Shaping a minibinder against a Portibacter DUF4157 protein

The starting design is a 63-residue helical minibinder, and its target is a DUF4157 domain-containing protein from Portibacter, possibly just one domain of it. Every structure and binding effect described here comes from computation, and none has been measured.

Target sequence: MEIARPIFLDSIHWDHIRVNGQNSIAKKFHIAFVSFHSIHFHRGISDPVFIHELVHVWQYEKFGSAYIIRALHAQRTKAGYHYGGELALYDKKRLLEFNFEQMAEIIKDGYLRSGSSSIYNNYIDQLQE

Starting binder sequence: QSKEEKAIAAIAAAIANPDISNKELKKLLRRFYDRASDNDELKKLIKSLLDVLDELDADDDDQ

Folding the sequences together gives this model.
């Protein structure tokens, strides 16, 4: 929770988030996933993966249950999670121009850069808009 | 956890599972649609998910 607050600030309702670290489906398929405000995994979740999943909570708060539809489409396209690096970030300029899995990867990669990249910081700032 | 919340979690997990085929995912979604009873919001969501999968299958057929 604390590692994510500088990124999301007040853009999500922190008190609504539920964490299920003992989800049997997550165990069976070795995945983490989000259902609305609930984050599901088994045993542990790395900080970067947790940031990625929190973007799906943000998407739910902005778009309602429709975020699931967008995530399905993103996961089933050939591009998938690959947003094209910094060149794509300069080209599109807006977080919402990326698919919903690419958005989560962009924010995660901004986190991994620890605030050292102005272009990633610009995308992180867009969570507040 | 409500019955609706359990269904949404199962659907979200299936979507996130890289090993599930679109065909298997459609079967699961149809089963949840039938179980949704009078939950029109859940049915609408499931219908939209099935429409996405149908659209993706049509794109594959254009090869």
């Amino acid at each position: 929770m604390e590692i994510a607050r500088p990124i999301f600030l007040d853009s999500i309702h922190w008190d609504h988030i539920r964490v299920n670290g003992q989800n049997s489906i997550a165990k069976k398929f070795h995945i983490a996933f989000v259902s609305f405000h609930s984050i599901h995994f088994h045993r542990g979740i790395s900080d970067p993966v947790f940031i990625h999943e929190l973007v799906h909570v943000w998407q739910y708060e902005k778009f309602g249950s429709a975020y699931i539809i967008r995530a399905l489409h993103a996961q089933r396209t050939k591009a998938g999670y690959h947003y094209g690096g910094e060149l794509a970030l300069y080209d599109k300029k807006r977080l919402l121009e990326f698919n919903f899995e690419q958005m989560a990867e962009i924010i995660k990669d901004g986190y991994l850069r620890s605030g050292s990249s102005s272009i990633y910081n610009n995308y992180i700032d867009q969570l507040q808009e | 956890q409500s019955k609706e919340e359990k269904a949404i979690a199962a659907i979200a997990a299936a979507i996130a599972n890289p090993d599930i085929s679109n065909k298997e995912l459609k079967k699961l979604l149809r089963r949840f649609y039938d179980r949704a009873s009078d939950n029109d919001e859940l049915k609408k969501l499931i219908k939209s998910l099935l429409d996405v999968l149908d659209e993706l299958d049509a794109d594959d057929d254009d090869q």

The binder sits mainly on its first and third helices. In helix 1, Ile8, Ala12 and Ala13 cover a patch formed by the target's Ile25, Phe33, Ser35 and Phe36, while Ile15 reaches target Leu72. In helix 3, Leu45, Ser48, Leu49, Val52, Leu53 and Leu56 lie along the target's Ser65, Ile68, Ile69, Leu72, His73 and Arg76. Between these helices, binder Asn17 rests on target Phe29, and binder Asn22 hydrogen-bonds to target Arg76.

Each step makes one swap in the binder and is compared with the reference, the best design so far. At first, that is the starting design.

What does Ile15→Tyr do in helix 1?

Prediction: Binding is much weaker. Isoleucine lies against target Leu72, a natural pairing of two aliphatic groups, but with tyrosine the binder has no dependable modelled pose. The large ring may not fit the available space.

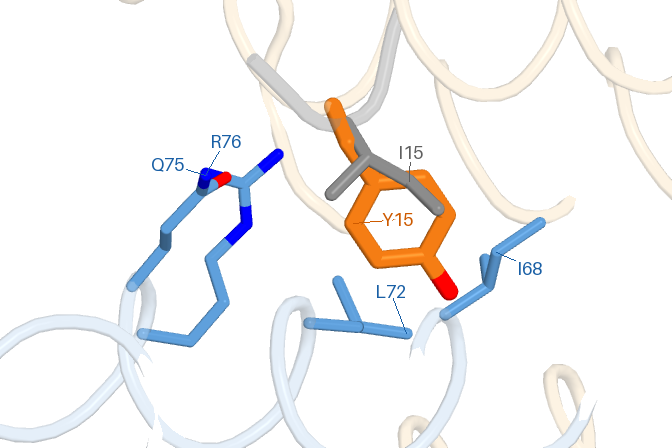
Ile15→Tyr laid onto the earlier design's pose near target Ile68, Leu72, Gln75 and Arg76, with the old side chain in gray, the new one in orange and target residues in blue. In every panel, a dashed line is a polar contact in that particular model; the text follows the consensus of the predictions, so the two can differ.

How does Ile15→His compare at the same position?

Prediction: This variant also binds far more weakly than the reference, and its placement is uncertain. Histidine is smaller than tyrosine, but its flat, polar ring is probably a poor substitute for isoleucine beside target Leu72.

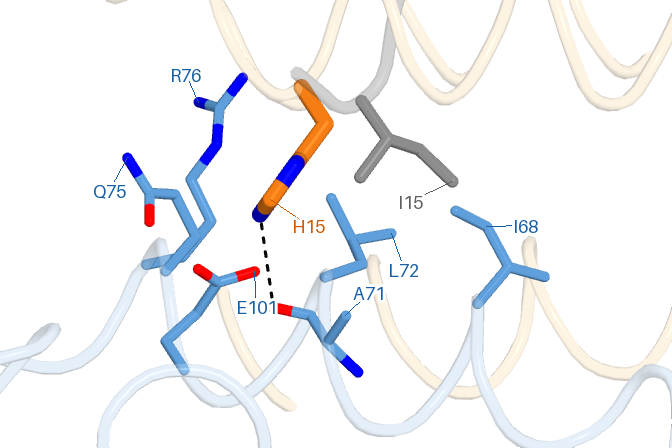
Ile15→His, with target Ile68, Ala71, Leu72, Gln75, Arg76 and Glu101.

What follows from Ala16→Gln, at the end of helix 1?

Prediction: Binding weakens. Alanine only grazes the target's Ile31, Ala32, Phe33 and Gln75. Glutamine packs against Phe33 and hydrogen-bonds to Gln75, and the backbone of binder Ile15 gains a hydrogen bond to target Arg76. These gains do not explain the result, though taking a polar side chain out of water may cost more than the new bonds repay.

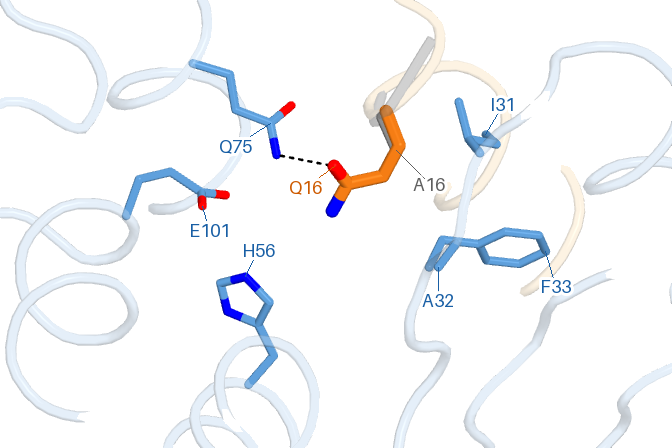
Ala16→Gln, with target Ile31, Ala32, Phe33, His56, Gln75 and Glu101.

What is the effect of Ala13→Leu, a turn earlier in that helix?

Prediction: The swap gives weaker binding. Alanine already meets target Ile25 and Phe33, and leucine keeps both while reaching target Ile31. The chemistry suits this nonpolar patch, so the trouble may be bulk, with leucine preventing the helix from settling as closely.

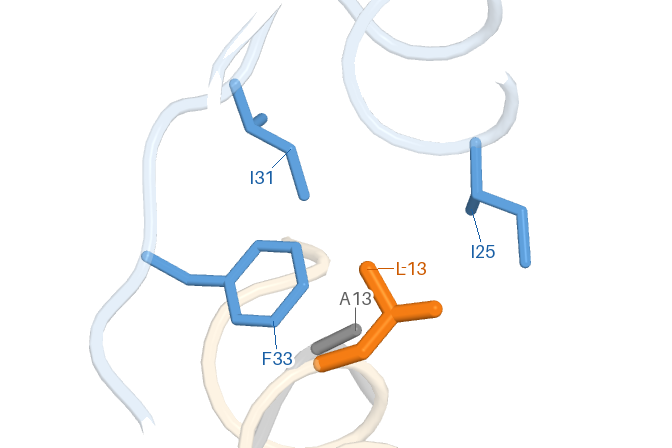
Ala13→Leu, with target Ile25, Ile31 and Phe33.

How does the binder respond to Leu45→Ala in helix 3?

Prediction: Binding becomes much weaker. Leucine spans target Ser65 and Ile69, whereas the alanine variant cannot be placed reliably. A lone methyl group probably leaves too little nonpolar surface to secure this end of the helix.

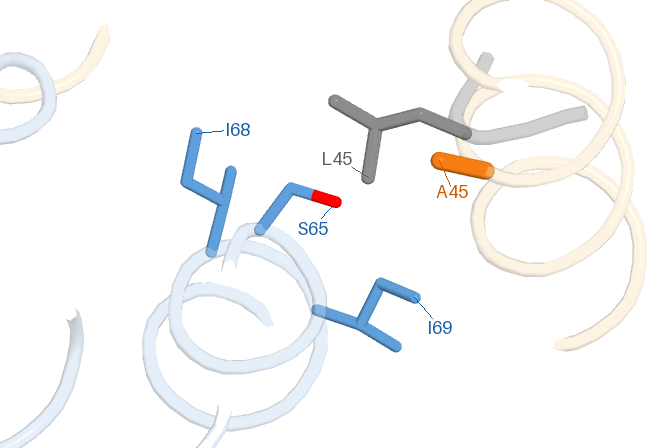
Leu45→Ala laid onto the earlier design's pose, with target Ser65, Ile68 and Ile69.

What about Leu56→Ser, at the other end of helix 3?

Prediction: Binding is stronger, and this variant becomes the reference. Both side chains rest against target Arg76, so the contacts offer no clear explanation. A small polar residue may be a better neighbour for the charged arginine than a bulky hydrophobic one.

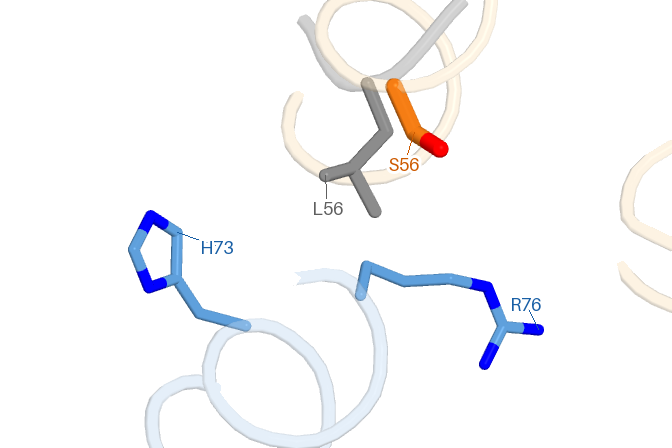
Leu56→Ser, with target His73 and Arg76.

With Ser56 in place, what does Val52→Leu do?

Prediction: The variant binds more weakly. Valine and leucine both sit against target Leu72 and His73 from helix 3, so the extra carbon finds no new partner. Perhaps the shorter valine already fills the gap between the helices.

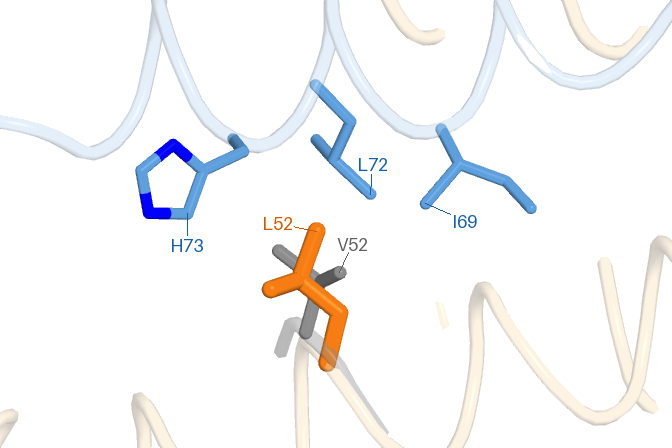
Val52→Leu, with target Ile69, Leu72 and His73.

How does Leu53→Phe fare next door?

Prediction: Much weaker binding results. Leucine contacts target Leu72 in the reference, but phenylalanine yields no trustworthy arrangement of the complex. Both are hydrophobic, which suggests that the size and rigidity of the ring are the obstacle.

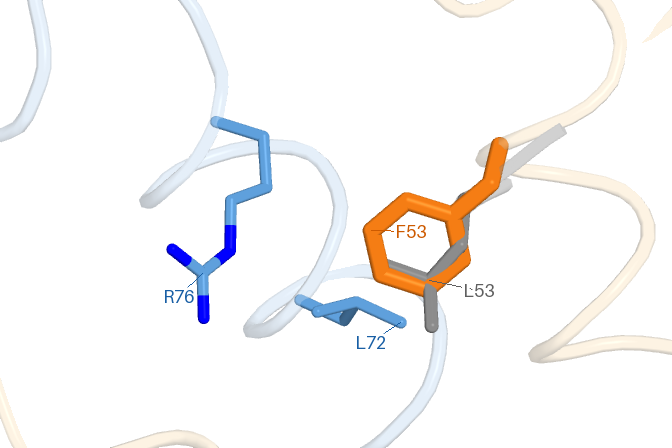
Leu53→Phe, with target Leu72 and Arg76.

What happens with Ile20→Ser, in the loop after helix 1?

Prediction: Binding is essentially unchanged, and the reference keeps Ile20. Either residue only brushes target Arg76. With so little contact, the choice between nonpolar and polar seems to matter little here.

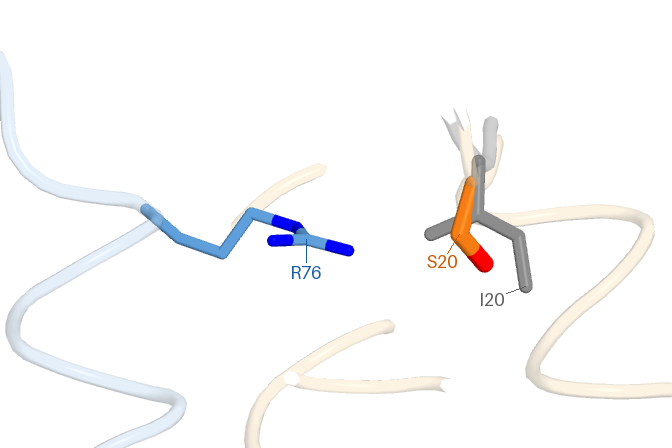
Ile20→Ser, with target Arg76.

Back in helix 1, what comes of Ile15→Leu?

Prediction: Binding is far weaker. The reference's fit against target Leu72 gives way to an uncertain pose. Leucine matches isoleucine in size and is similarly hydrophobic, but it branches one carbon farther from the backbone, so shape appears to matter at this position.

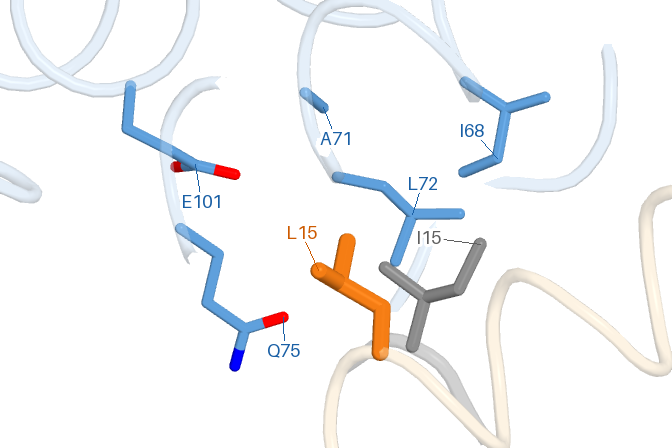
Ile15→Leu, with target Ile68, Ala71, Leu72, Gln75 and Glu101.

What does Ser48→Gly do in helix 3?

Prediction: Binding strengthens, so Gly48 joins Ser56 in the reference. Serine packs against target Ile69, while glycine hardly reaches it, and binder Leu45 now also meets target Ile68. Glycine usually costs a helix some stability, but removing a hydroxyl from beside a nonpolar residue may let the neighbouring leucine seat better.

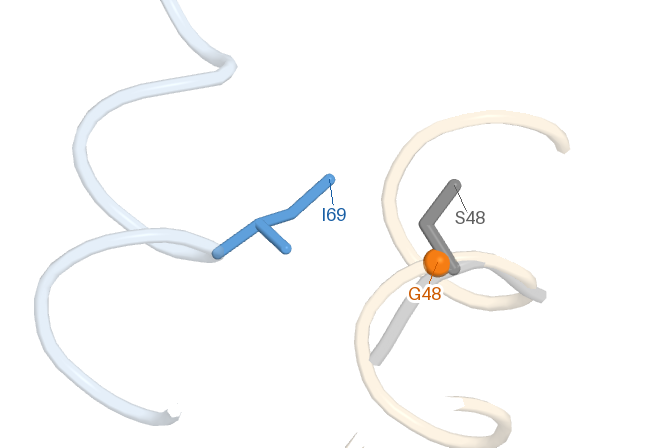
Ser48→Gly, with target Ile69.

How does the binder take Ile15→Val?

Prediction: It binds more weakly, though the loss is not as large as with the other swaps here. Valine keeps target Leu72, adds target Ile68 and forms a backbone hydrogen bond to target Gln75. Binder Glu5 picks up target Phe36, while binder Ala12 loses target Ser35, hinting that helix 1 shifts. Valine branches next to the backbone as isoleucine does, which may be why it keeps a defined pose when tyrosine, histidine and leucine do not.

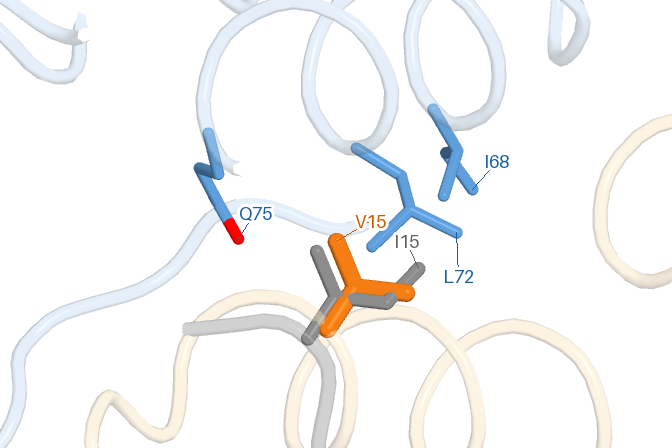
Ile15→Val, with target Ile68, Leu72 and Gln75.

What is the outcome of Ala12→Arg, in the middle of helix 1?

Prediction: The swap makes binding much weaker. Alanine nestles against target Phe33 and Ser35. Arginine keeps Phe33, reaches target Ile68 and hydrogen-bonds to the backbone of target Val34, but the Ser35 contact goes. Binder Leu25, in helix 2, also loses the contact it has with target Leu72 in the current reference. A long, charged side chain probably disturbs this close fit.

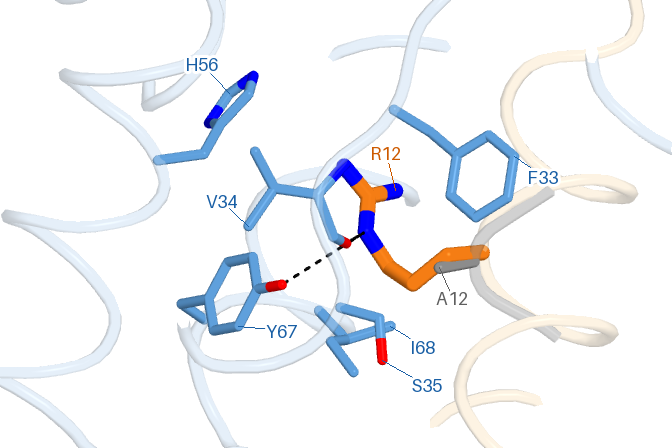
Ala12→Arg, with target Phe33, Val34, Ser35, His56, Tyr67 and Ile68.

Near the start of helix 1, what does Ile8→Leu change?

Prediction: Binding turns out far weaker. Isoleucine covers target Ser35 and Phe36, whereas leucine holds only Phe36, although binder Ile15 gains target Ile68. The different branching may spoil the fit against Ser35, but such modest contact changes do not fully account for the size of the loss.

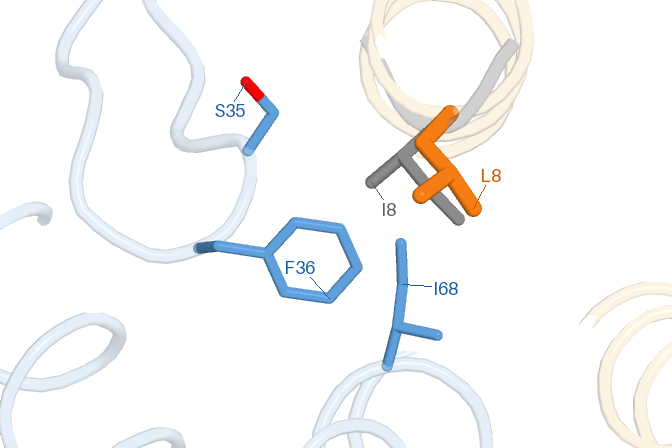
Ile8→Leu, with target Ser35, Phe36 and Ile68.

What about Ala9→Glu, one residue along?

Prediction: Stronger binding follows, and Glu9 is carried into the reference. Alanine only skims the target's Phe33, Ser35 and His40. Glutamate packs against Phe33 and His40 and hydrogen-bonds to target Asn23. It likely has the length to reach a polar partner while laying its carbon chain along the nearby rings.

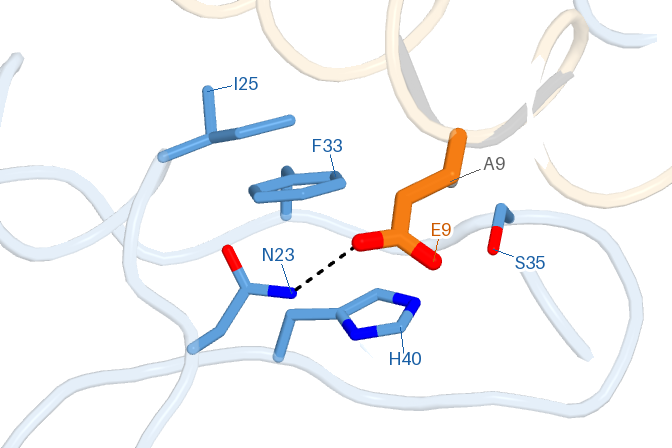
Ala9→Glu, with target Asn23, Ile25, Phe33, Ser35 and His40.

How does Asn17→Asp play out in the loop after helix 1?

Prediction: The variant binds much more weakly. Both residues lie against target Phe29 and have nearly the same shape, so the contacts alone do not explain it. Charge is the likely cause, since a carboxylate is costly to shield from water and an aromatic ring offers it little in return.

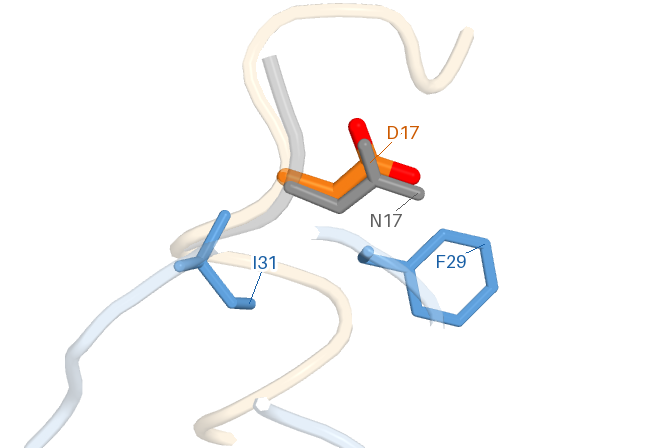
Asn17→Asp, with target Phe29 and Ile31.

What does Leu49→Trp do in the middle of helix 3?

Prediction: Binding is much weaker. Leucine fits among target Ile68, Ile69 and Leu72, but with tryptophan no reliable pose emerges. The double ring is probably too large for a space that leucine already fills.

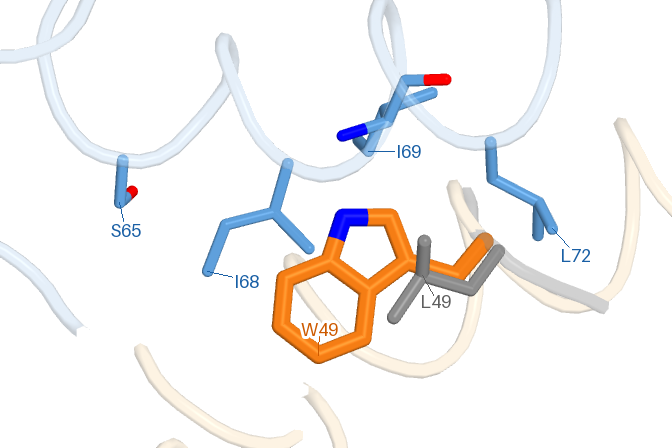
Leu49→Trp laid onto the earlier design's pose, with target Ser65, Ile68, Ile69 and Leu72.

The best design overall carries Ala9→Glu, Ser48→Gly and Leu56→Ser. Its predicted binding is much stronger than that of the starting design, and its interface is modelled with confidence.

Final binder sequence: QSKEEKAIEAIAAAIANPDISNKELKKLLRRFYDRASDNDELKKLIKGLLDVLDESDADDDDQ

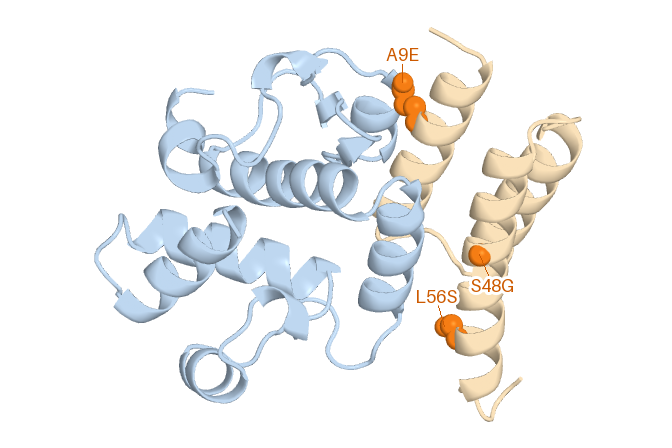
The whole final complex, with the target in pale blue, the binder in pale orange and the side chains that differ from the start as orange spheres.

For this target, the predictions favor closely fitted aliphatic side chains against its Ile68, Ile69 and Leu72. On the binder, that means isoleucine at 15, leucine at 45, 49 and 53, and valine at 52. Against the target's Ile25, Phe33, Ser35 and Phe36, they favor isoleucine at binder position 8 and small alanines at 12 and 13, with another alanine nearby at 16.

Around this core, the predictions favor a binder with glutamate at 9 to reach target Asn23, neutral asparagine at 17 against target Phe29, glycine at 48 opposite target Ile69, and serine at 56 beside target Arg76. Binder Asn22 also hydrogen-bonds to Arg76 and binder Leu25 meets target Leu72, though neither is varied here. Binder position 20 accepts either isoleucine or serine.

The changes to avoid, by these predictions, are rings at binder positions 15, 49 and 53, longer side chains at 12, 13, 16 and 52, trimming Leu45 to alanine, and a negative charge at 17. Even leucine for isoleucine is disfavored at 8 and 15, so a side chain's shape deserves as much attention as its hydrophobicity.